# Antibody Fv design against the DNA mismatch repair protein MutS

The target is the DNA mismatch repair protein MutS from Eubacteriales.

Target sequence: MLQNPRKTTVEINLHGLTTADAKRKLEQFLSRLPASVTEVIVIHGYHGGQALGNMVRQRLKHPRIRAKILCLNPGETRLLLSPPARPHSK

Starting Fv, numbered sequentially along each chain (H: heavy, L: light; target residues have no prefix): VH: QVQLLESGAELARPGASVKLSCKASGYSSTNYEMQWVRQRPGQGLEWIGAIIPLSGSARYSQKFKGKATLTADTSSSTASMQLSSLASEDSAVYYCARNDGTRDYWGQGTSVTVSS VL: DIQMTQSPSSLSASLGGKVTITCKANQDISGYLAWYQHKPGKGPRLLIYYTSNLKSGISSRFSGSGSGRDYSFSISNLEPEDAATYYCLQIDSPPSTFGGGTKLEIK

Predicted complex (target, then binder):
Amino acid sequence: MLQNPRKTTVEINLHGLTTADAKRKLEQFLSRLPASVTEVIVIHGYHGGQALGNMVRQRLKHPRIRAKILCLNPGETRLLLSPPARPHSK
Amino acid sequence: QVQLLESGAELARPGASVKLSCKASGYSSTNYEMQWVRQRPGQGLEWIGAIIPLSGSARYSQKFKGKATLTADTSSSTASMQLSSLASEDSAVYYCARNDGTRDYWGQGTSVTVSS
Amino acid sequence: DIQMTQSPSSLSASLGGKVTITCKANQDISGYLAWYQHKPGKGPRLLIYYTSNLKSGISSRFSGSGSGRDYSFSISNLEPEDAATYYCLQIDSPPSTFGGGTKLEIK
Repeated sequence: MLQNPRKTTVEINLHGLTTADAKRKLEQFLSRLPASVTEVIVIHGYHGGQALGNMVRQRLKHPRIRAKILCLNPGETRLLLSPPARPHSK
Repeated sequence: QVQLLESGAELARPGASVKLSCKASGYSSTNYEMQWVRQRPGQGLEWIGAIIPLSGSARYSQKFKGKATLTADTSSSTASMQLSSLASEDSAVYYCARNDGTRDYWGQGTSVTVSS
Repeated sequence: DIQMTQSPSSLSASLGGKVTITCKANQDISGYLAWYQHKPGKGPRLLIYYTSNLKSGISSRFSGSGSGRDYSFSISNLEPEDAATYYCLQIDSPPSTFGGGTKLEIK
């Protein structure tokens, strides 16, 4: 359900999660996003060093991710998204 | 290692437009957000807006919507800001800035003077 | 837009002393607050991000704390080069907004 049909940027907060849980949560989140969403703000913070940030920037892979953008805020990363793949089962 | 070089000082009349540029040199990556900030004489810093050069996606503070237009050209590693309908209150030093995950980088500032 | 109220607007202190500057947001910004130093003729310099994290290469004489809407920034063992204007910047919600600034003089 879209809360605002003009909304093309969404957020996800990973604070407090282990790297494994955060990766899983973010992958599931990306897989469920509508095609209209073109950008995700990933809030990962700087807890215990840069473990979450490193996971997002260096290890996370997903078909929707077009690019990973470093922001002025080092506790977040922006993901530019490509359109979701069309299901072949049609 | 990244250096941000801003365009030179501008003198303008009220109602005119100017276009400021900010060119990155050194180790270049296009996966950064470029931000713009100004400081009017005797005033504090004001955040104007930011652009992601790779997508062209820009966002602005409410005060600068309609005043500032951000663009970027990744092939020349240049971000630009056009200021329209200049007024005396737009006289300021304008900075561009970006972050590479460990350091922030700021341009040297571009002075814009609007005088009748 | 989130409003940031920074206090004091100016401050005078002695070498070797300690100063504290505060910023208050008009809504919860969840620690997404940075502190900048700005000297005339130079671009601003990031000192602290996400409330309390020292940027690489910045002296541990600088510190930050806070949560919710209320944040503090301190400089200990003041040195002459600390004379500058200091700003908080909230980066929680677009548009990012600066506090009004604090001009620090070292006497």

All structures and binding outcomes here are computed, not measured.

## Candidate 1

H:Glu33Tyr and H:Leu54Val are predicted to weaken binding. In the starting design, H:Glu33 forms a salt bridge with Arg78 and a backbone hydrogen bond with Leu70, while H:Leu54 rests against Leu80. The candidate has no reliable pose, but losing the charge and shortening a hydrophobic side chain could both hurt. The starting design remains the running best.

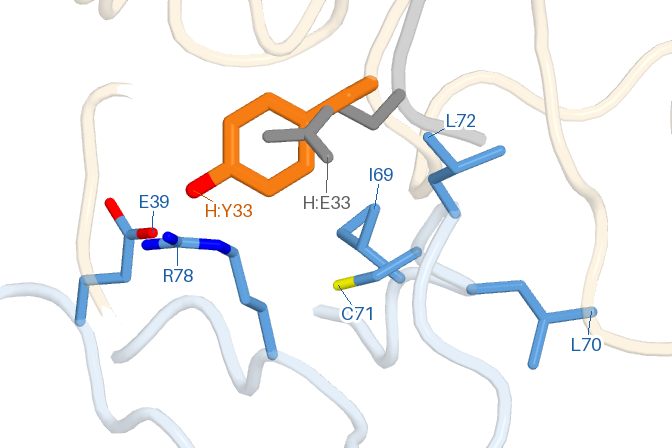
H:Glu33Tyr is overlaid on the earlier pose near Leu70 and Arg78, with the old side chain gray, the new one orange and target residues blue. Dashes in these pictures mark polar contacts in a single prediction; a bond that most other predictions lack is treated as absent in the text.

## Candidate 2

Carrying H:Tyr32His, H:Glu33Pro, H:Asn99Asp and L:Leu89Arg, the Fv is expected to bind more weakly than the running best. Its placement is uncertain. Proline lacks both glutamate's charge and a backbone NH, and the new charges at H:99 and L:89 may suit nearby Leu72 poorly. None is kept.

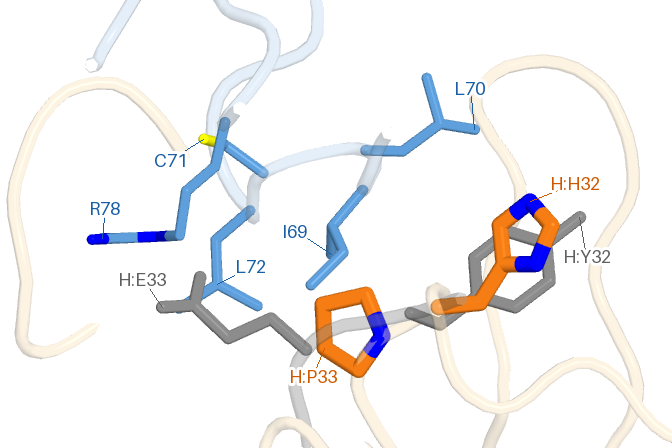
H:Glu33Pro and H:Tyr32His are shown with Ile69, Leu70 and Arg78.

## Candidate 3

When H:Tyr32Met, H:Glu33Tyr, H:Leu54Phe and L:Tyr32Leu are applied, predicted binding weakens. The set removes Arg78's acidic partner and the L:Tyr32 ring that lies against His15 and Asn73. No dependable structure shows which change matters, and all are dropped.

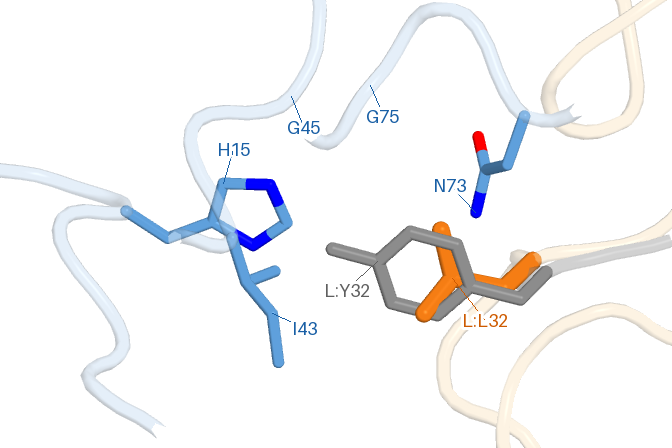
L:Tyr32Leu is overlaid on the earlier pose beside His15 and Asn73.

## Candidate 4

The computed effect of H:Asn31Arg, H:Tyr32Arg, H:Ile52Lys and L:Tyr49Thr is to weaken binding. The new contacts are unresolved. H:Ile52 normally touches Ile69, Arg78 and Leu80, a hydrophobic and basic patch that probably disfavors lysine, and threonine is likely too small to cover Tyr46 and Pro74 as L:Tyr49 does. The running best stands.

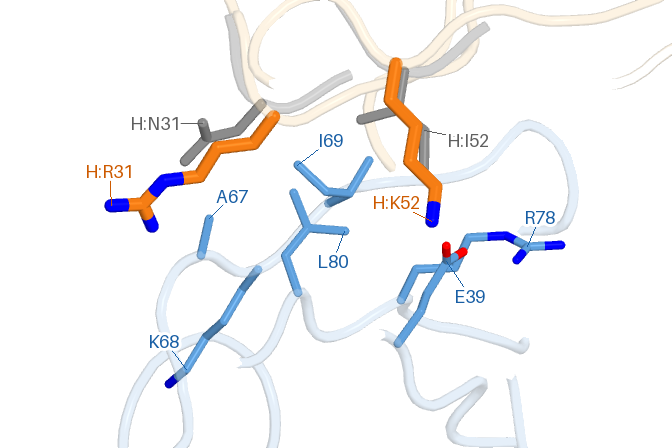
H:Asn31Arg and H:Ile52Lys are overlaid on the earlier pose near Lys68, Ile69, Arg78 and Leu80.

## Candidate 5

With H:Glu33Asp and H:Ile52Ser, the Fv is predicted to be a weaker binder than the running best. It cannot be positioned with confidence. Aspartate keeps the charge but may fall short of Arg78, while serine offers Ile69 and Leu80 little hydrophobic surface. Neither is retained.

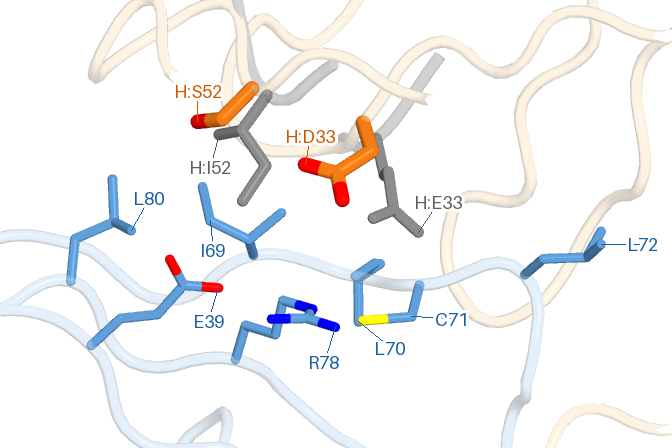
H:Glu33Asp and H:Ile52Ser are overlaid on the earlier pose with Ile69, Arg78 and Leu80.

## Candidate 6

When L:Tyr32Pro and L:Ile91Ser are applied, binding is expected to strengthen greatly. Proline keeps the Asn73 contact and gives up His15, while L:91 shifts from Asn73 to Leu72. Elsewhere, H:Glu33 meets Cys71 but loses its salt bridge, H:Asp100 reaches Leu70, and L:Tyr49 hydrogen-bonds to Tyr46. The two smaller side chains may let the target's Leu72 loop settle more closely. This becomes the running best.

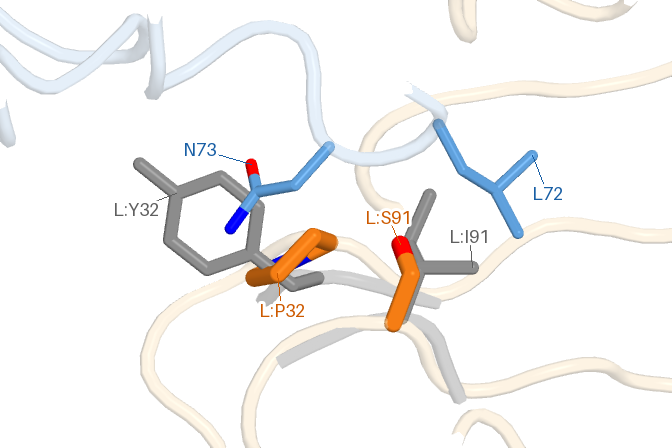
L:Tyr32Pro and L:Ile91Ser are shown in an overlay with Leu72 and Asn73.

## Candidate 7

H:Asn99Leu and L:Tyr50Arg weaken modelled binding. The leucine only grazes Leu72. The arginine keeps Tyr46 and Pro74 but loses His47 and approaches Arg57, which probably repels it. Hydrogen bonds to Leu70, Arg66 and Tyr46 also disappear, and the pair is discarded.

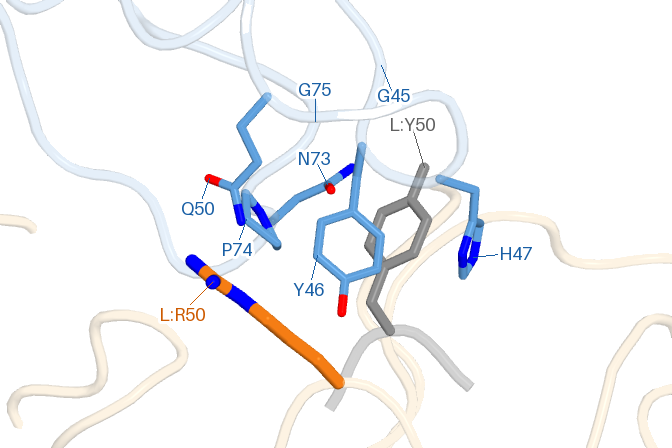
L:Tyr50Arg is shown with Tyr46, His47 and Pro74.

## Candidate 8

Carrying H:Glu33Leu, H:Ile52Tyr, H:Ser55Ile and L:Leu89Gly, the Fv is predicted to bind far more weakly than the running best. No trustworthy pose emerges. Larger residues at H:52 and H:55 may crowd Leu80, and glycine removes a side chain that now supports Leu72. Nothing carries forward.

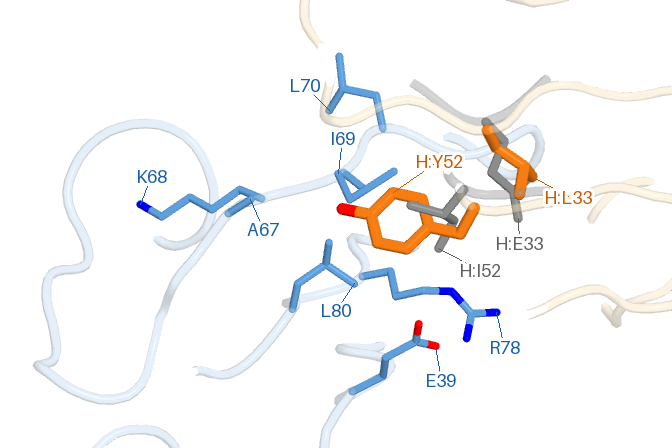
H:Ile52Tyr and H:Glu33Leu are overlaid on the earlier pose near Ile69, Leu70 and Leu80.

## Candidate 9

When H:Glu33Tyr and H:Gly101Ala are applied, computed binding weakens sharply. In the running best, H:Glu33 lies along Leu70 and Cys71, and H:Gly101 skims Cys71, Leu72 and Pro74. Added bulk may obstruct this close approach, though the candidate's geometry is uncertain. Both substitutions are dropped.

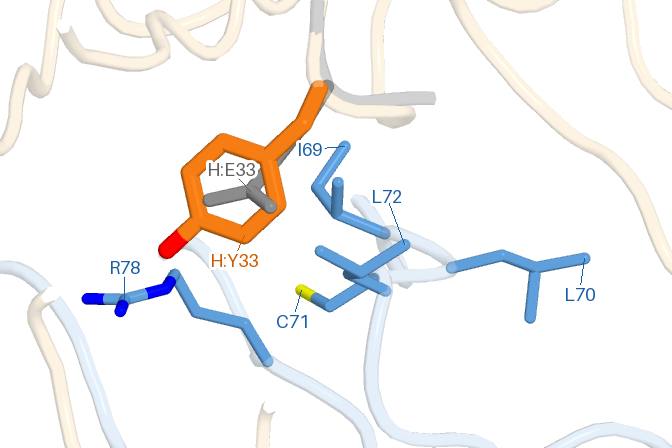
H:Glu33Tyr is overlaid on the earlier pose beside Leu70, Cys71 and Arg78.

## Candidate 10

The predicted effect of H:Asn31Asp and L:Pro94Lys is to strengthen binding. Where proline makes no lasting contact, L:Lys94 forms a salt bridge with Glu76, which may outweigh its closeness to Arg78. H:Asp31 loses Ile69 but keeps the backbone hydrogen bond to Leu70, and H:Leu54 gains packing against Arg66. Neither substitution is tested alone, and both enter the running best.

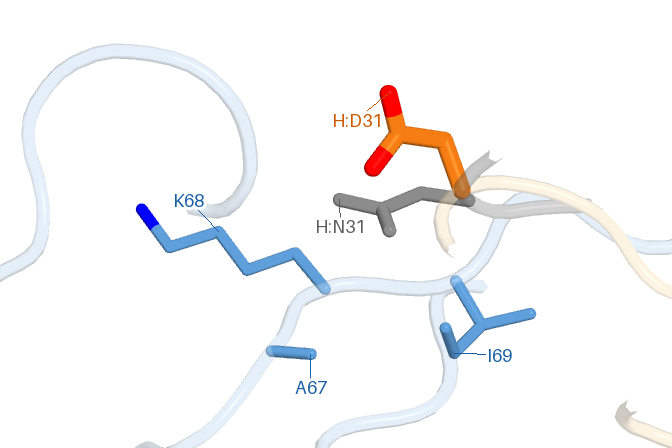
H:Asn31Asp is shown with Ala67, Lys68 and Ile69.

## Candidate 11

With L:Lys94Phe and L:Ser96Tyr, the Fv is expected to be a weaker binder than the running best. Tyrosine covers Leu72 more fully than serine does, but phenylalanine gives up the Glu76 salt bridge and finds no stable partner. H:Leu54 also loses its packing against Arg66. The losses apparently dominate, and neither substitution stays.

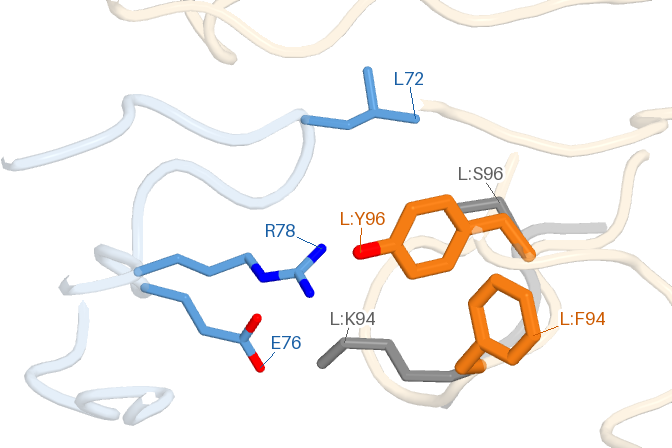
L:Ser96Tyr and L:Lys94Phe are shown with Leu72, Glu76 and Arg78.

## Candidate 12

When H:Asn99Ile, H:Gly101Ile, L:Pro32Tyr and L:Ser96Ala are applied, modelled binding weakens. H:Ile101 reaches Arg57 and Pro74, and L:Tyr32 adds Pro74 and Gly75, while the other two positions contact Leu72 much as before. However, L:Tyr49 leaves Tyr46 and H:Trp47 leaves Leu72, suggesting that the added bulk displaces existing contacts. The running best is unchanged.

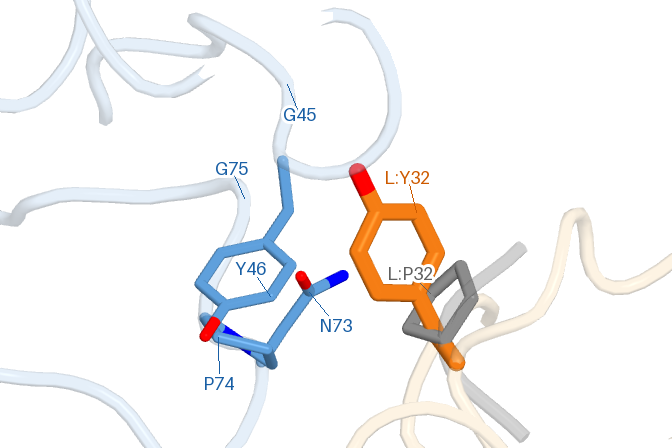
L:Pro32Tyr is shown with Asn73, Pro74 and Gly75.

## Candidate 13

H:Ser28Thr, H:Asn99Leu, L:Tyr49Phe and L:Pro95Ser are predicted to strengthen binding. H:Leu99 gives Leu72 a hydrophobic neighbor and adds a backbone hydrogen bond to it. L:Phe49 stays against Tyr46 without the former hydrogen bond, and H:28 and L:95 remain off the interface. The H:Glu33 salt bridge to Arg78 returns, while that from L:Lys94 to Glu76 goes.

H:Asn99Leu also appears in candidate 7, so any benefit may depend on the accompanying substitutions. All four join the running best.

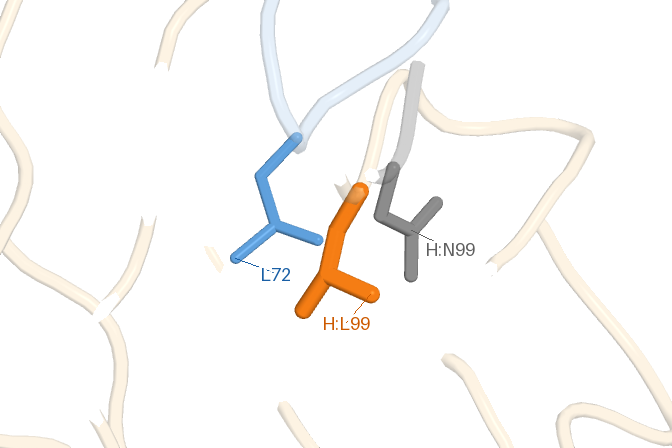
H:Asn99Leu is shown with Leu72.

## Candidate 14

Carrying H:Tyr32Glu and L:Asp92Tyr, the Fv is expected to bind more weakly than the running best. Glutamate still touches Leu70 but probably suits it less well than an aromatic ring does. L:92 merely trades a faint contact with Glu76 for one with Asn73. Arg78 loses its salt bridge with H:Glu33 and its packing with H:Arg59. The pair is dropped.

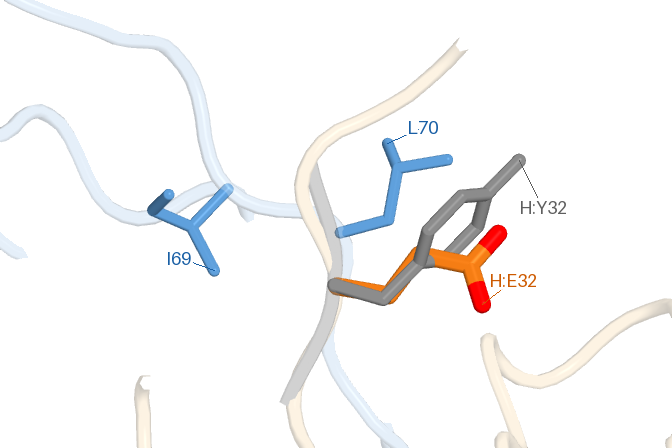
H:Tyr32Glu is shown with Ile69 and Leu70.

## Candidate 15

When H:Ser57Gln and H:Arg59Trp are applied, predicted binding weakens greatly. Locally the chemistry looks favorable: glutamine hydrogen-bonds to Glu39, and tryptophan lies against Arg78 without arginine's like charge. Yet H:Glu33 loses Leu70 and Cys71, and H:Gln35 loses Leu72, so the larger residues may disturb the center of the interface. Neither is kept.

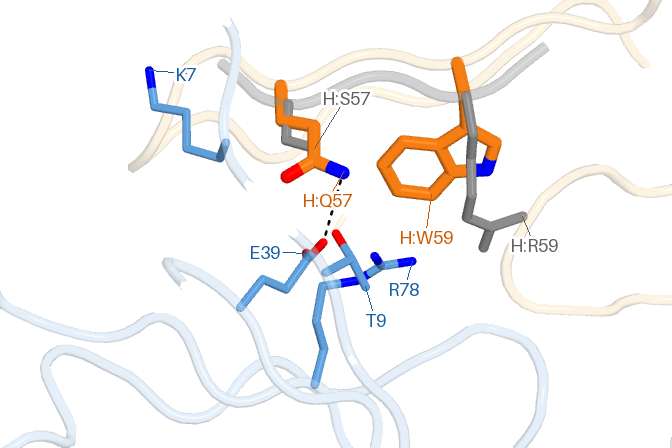
H:Ser57Gln and H:Arg59Trp are shown with Glu39 and Arg78.

## Final design

Candidate 13 is the overall best, with a confidently modelled interface and far stronger predicted binding than the start. It carries H:Ser28Thr, H:Asn31Asp, H:Asn99Leu, L:Tyr32Pro, L:Tyr49Phe, L:Ile91Ser, L:Pro94Lys and L:Pro95Ser.

Final sequence: VH: QVQLLESGAELARPGASVKLSCKASGYTSTDYEMQWVRQRPGQGLEWIGAIIPLSGSARYSQKFKGKATLTADTSSSTASMQLSSLASEDSAVYYCARLDGTRDYWGQGTSVTVSS VL: DIQMTQSPSSLSASLGGKVTITCKANQDISGPLAWYQHKPGKGPRLLIFYTSNLKSGISSRFSGSGSGRDYSFSISNLEPEDAATYYCLQSDSKSSTFGGGTKLEIK

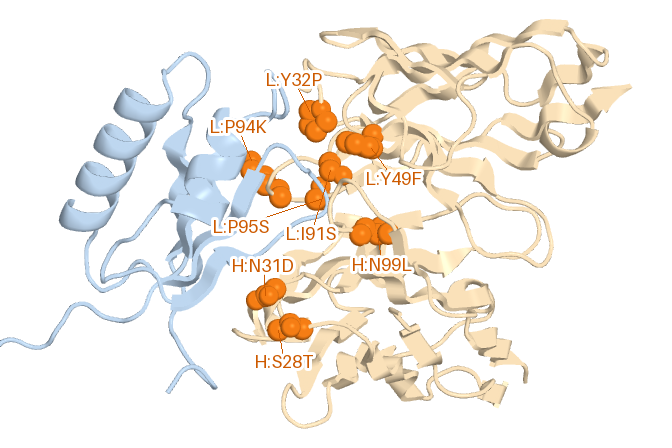
The final complex shows the target in pale blue, the binder in pale orange and side chains that differ from the start as orange spheres.

## What this target wants

The predictions favor a close fit along the target's Leu70 to Pro74 loop, held by backbone hydrogen bonds from H:31, H:33, H:99 and H:101. Leu72 sits among H:Gln35, H:Leu99, L:Leu89 and L:Ser91. Around this loop they prefer compact residues: proline at L:32 paired with serine at L:91, and glycine at H:101.

On the flanks, they favor aliphatic side chains at H:52 and H:54 for the Ile69 and Leu80 patch, aromatic rings at L:49 and L:50 for Tyr46, and glutamate at H:33 near Arg78. Every candidate replacing H:Glu33 fares worse, even when there is no salt bridge to lose, although each also carries other substitutions.

They argue against positive charge at H:52 or L:50, new charges beside Leu72, and bulk that gains outer contacts at the expense of the central loop.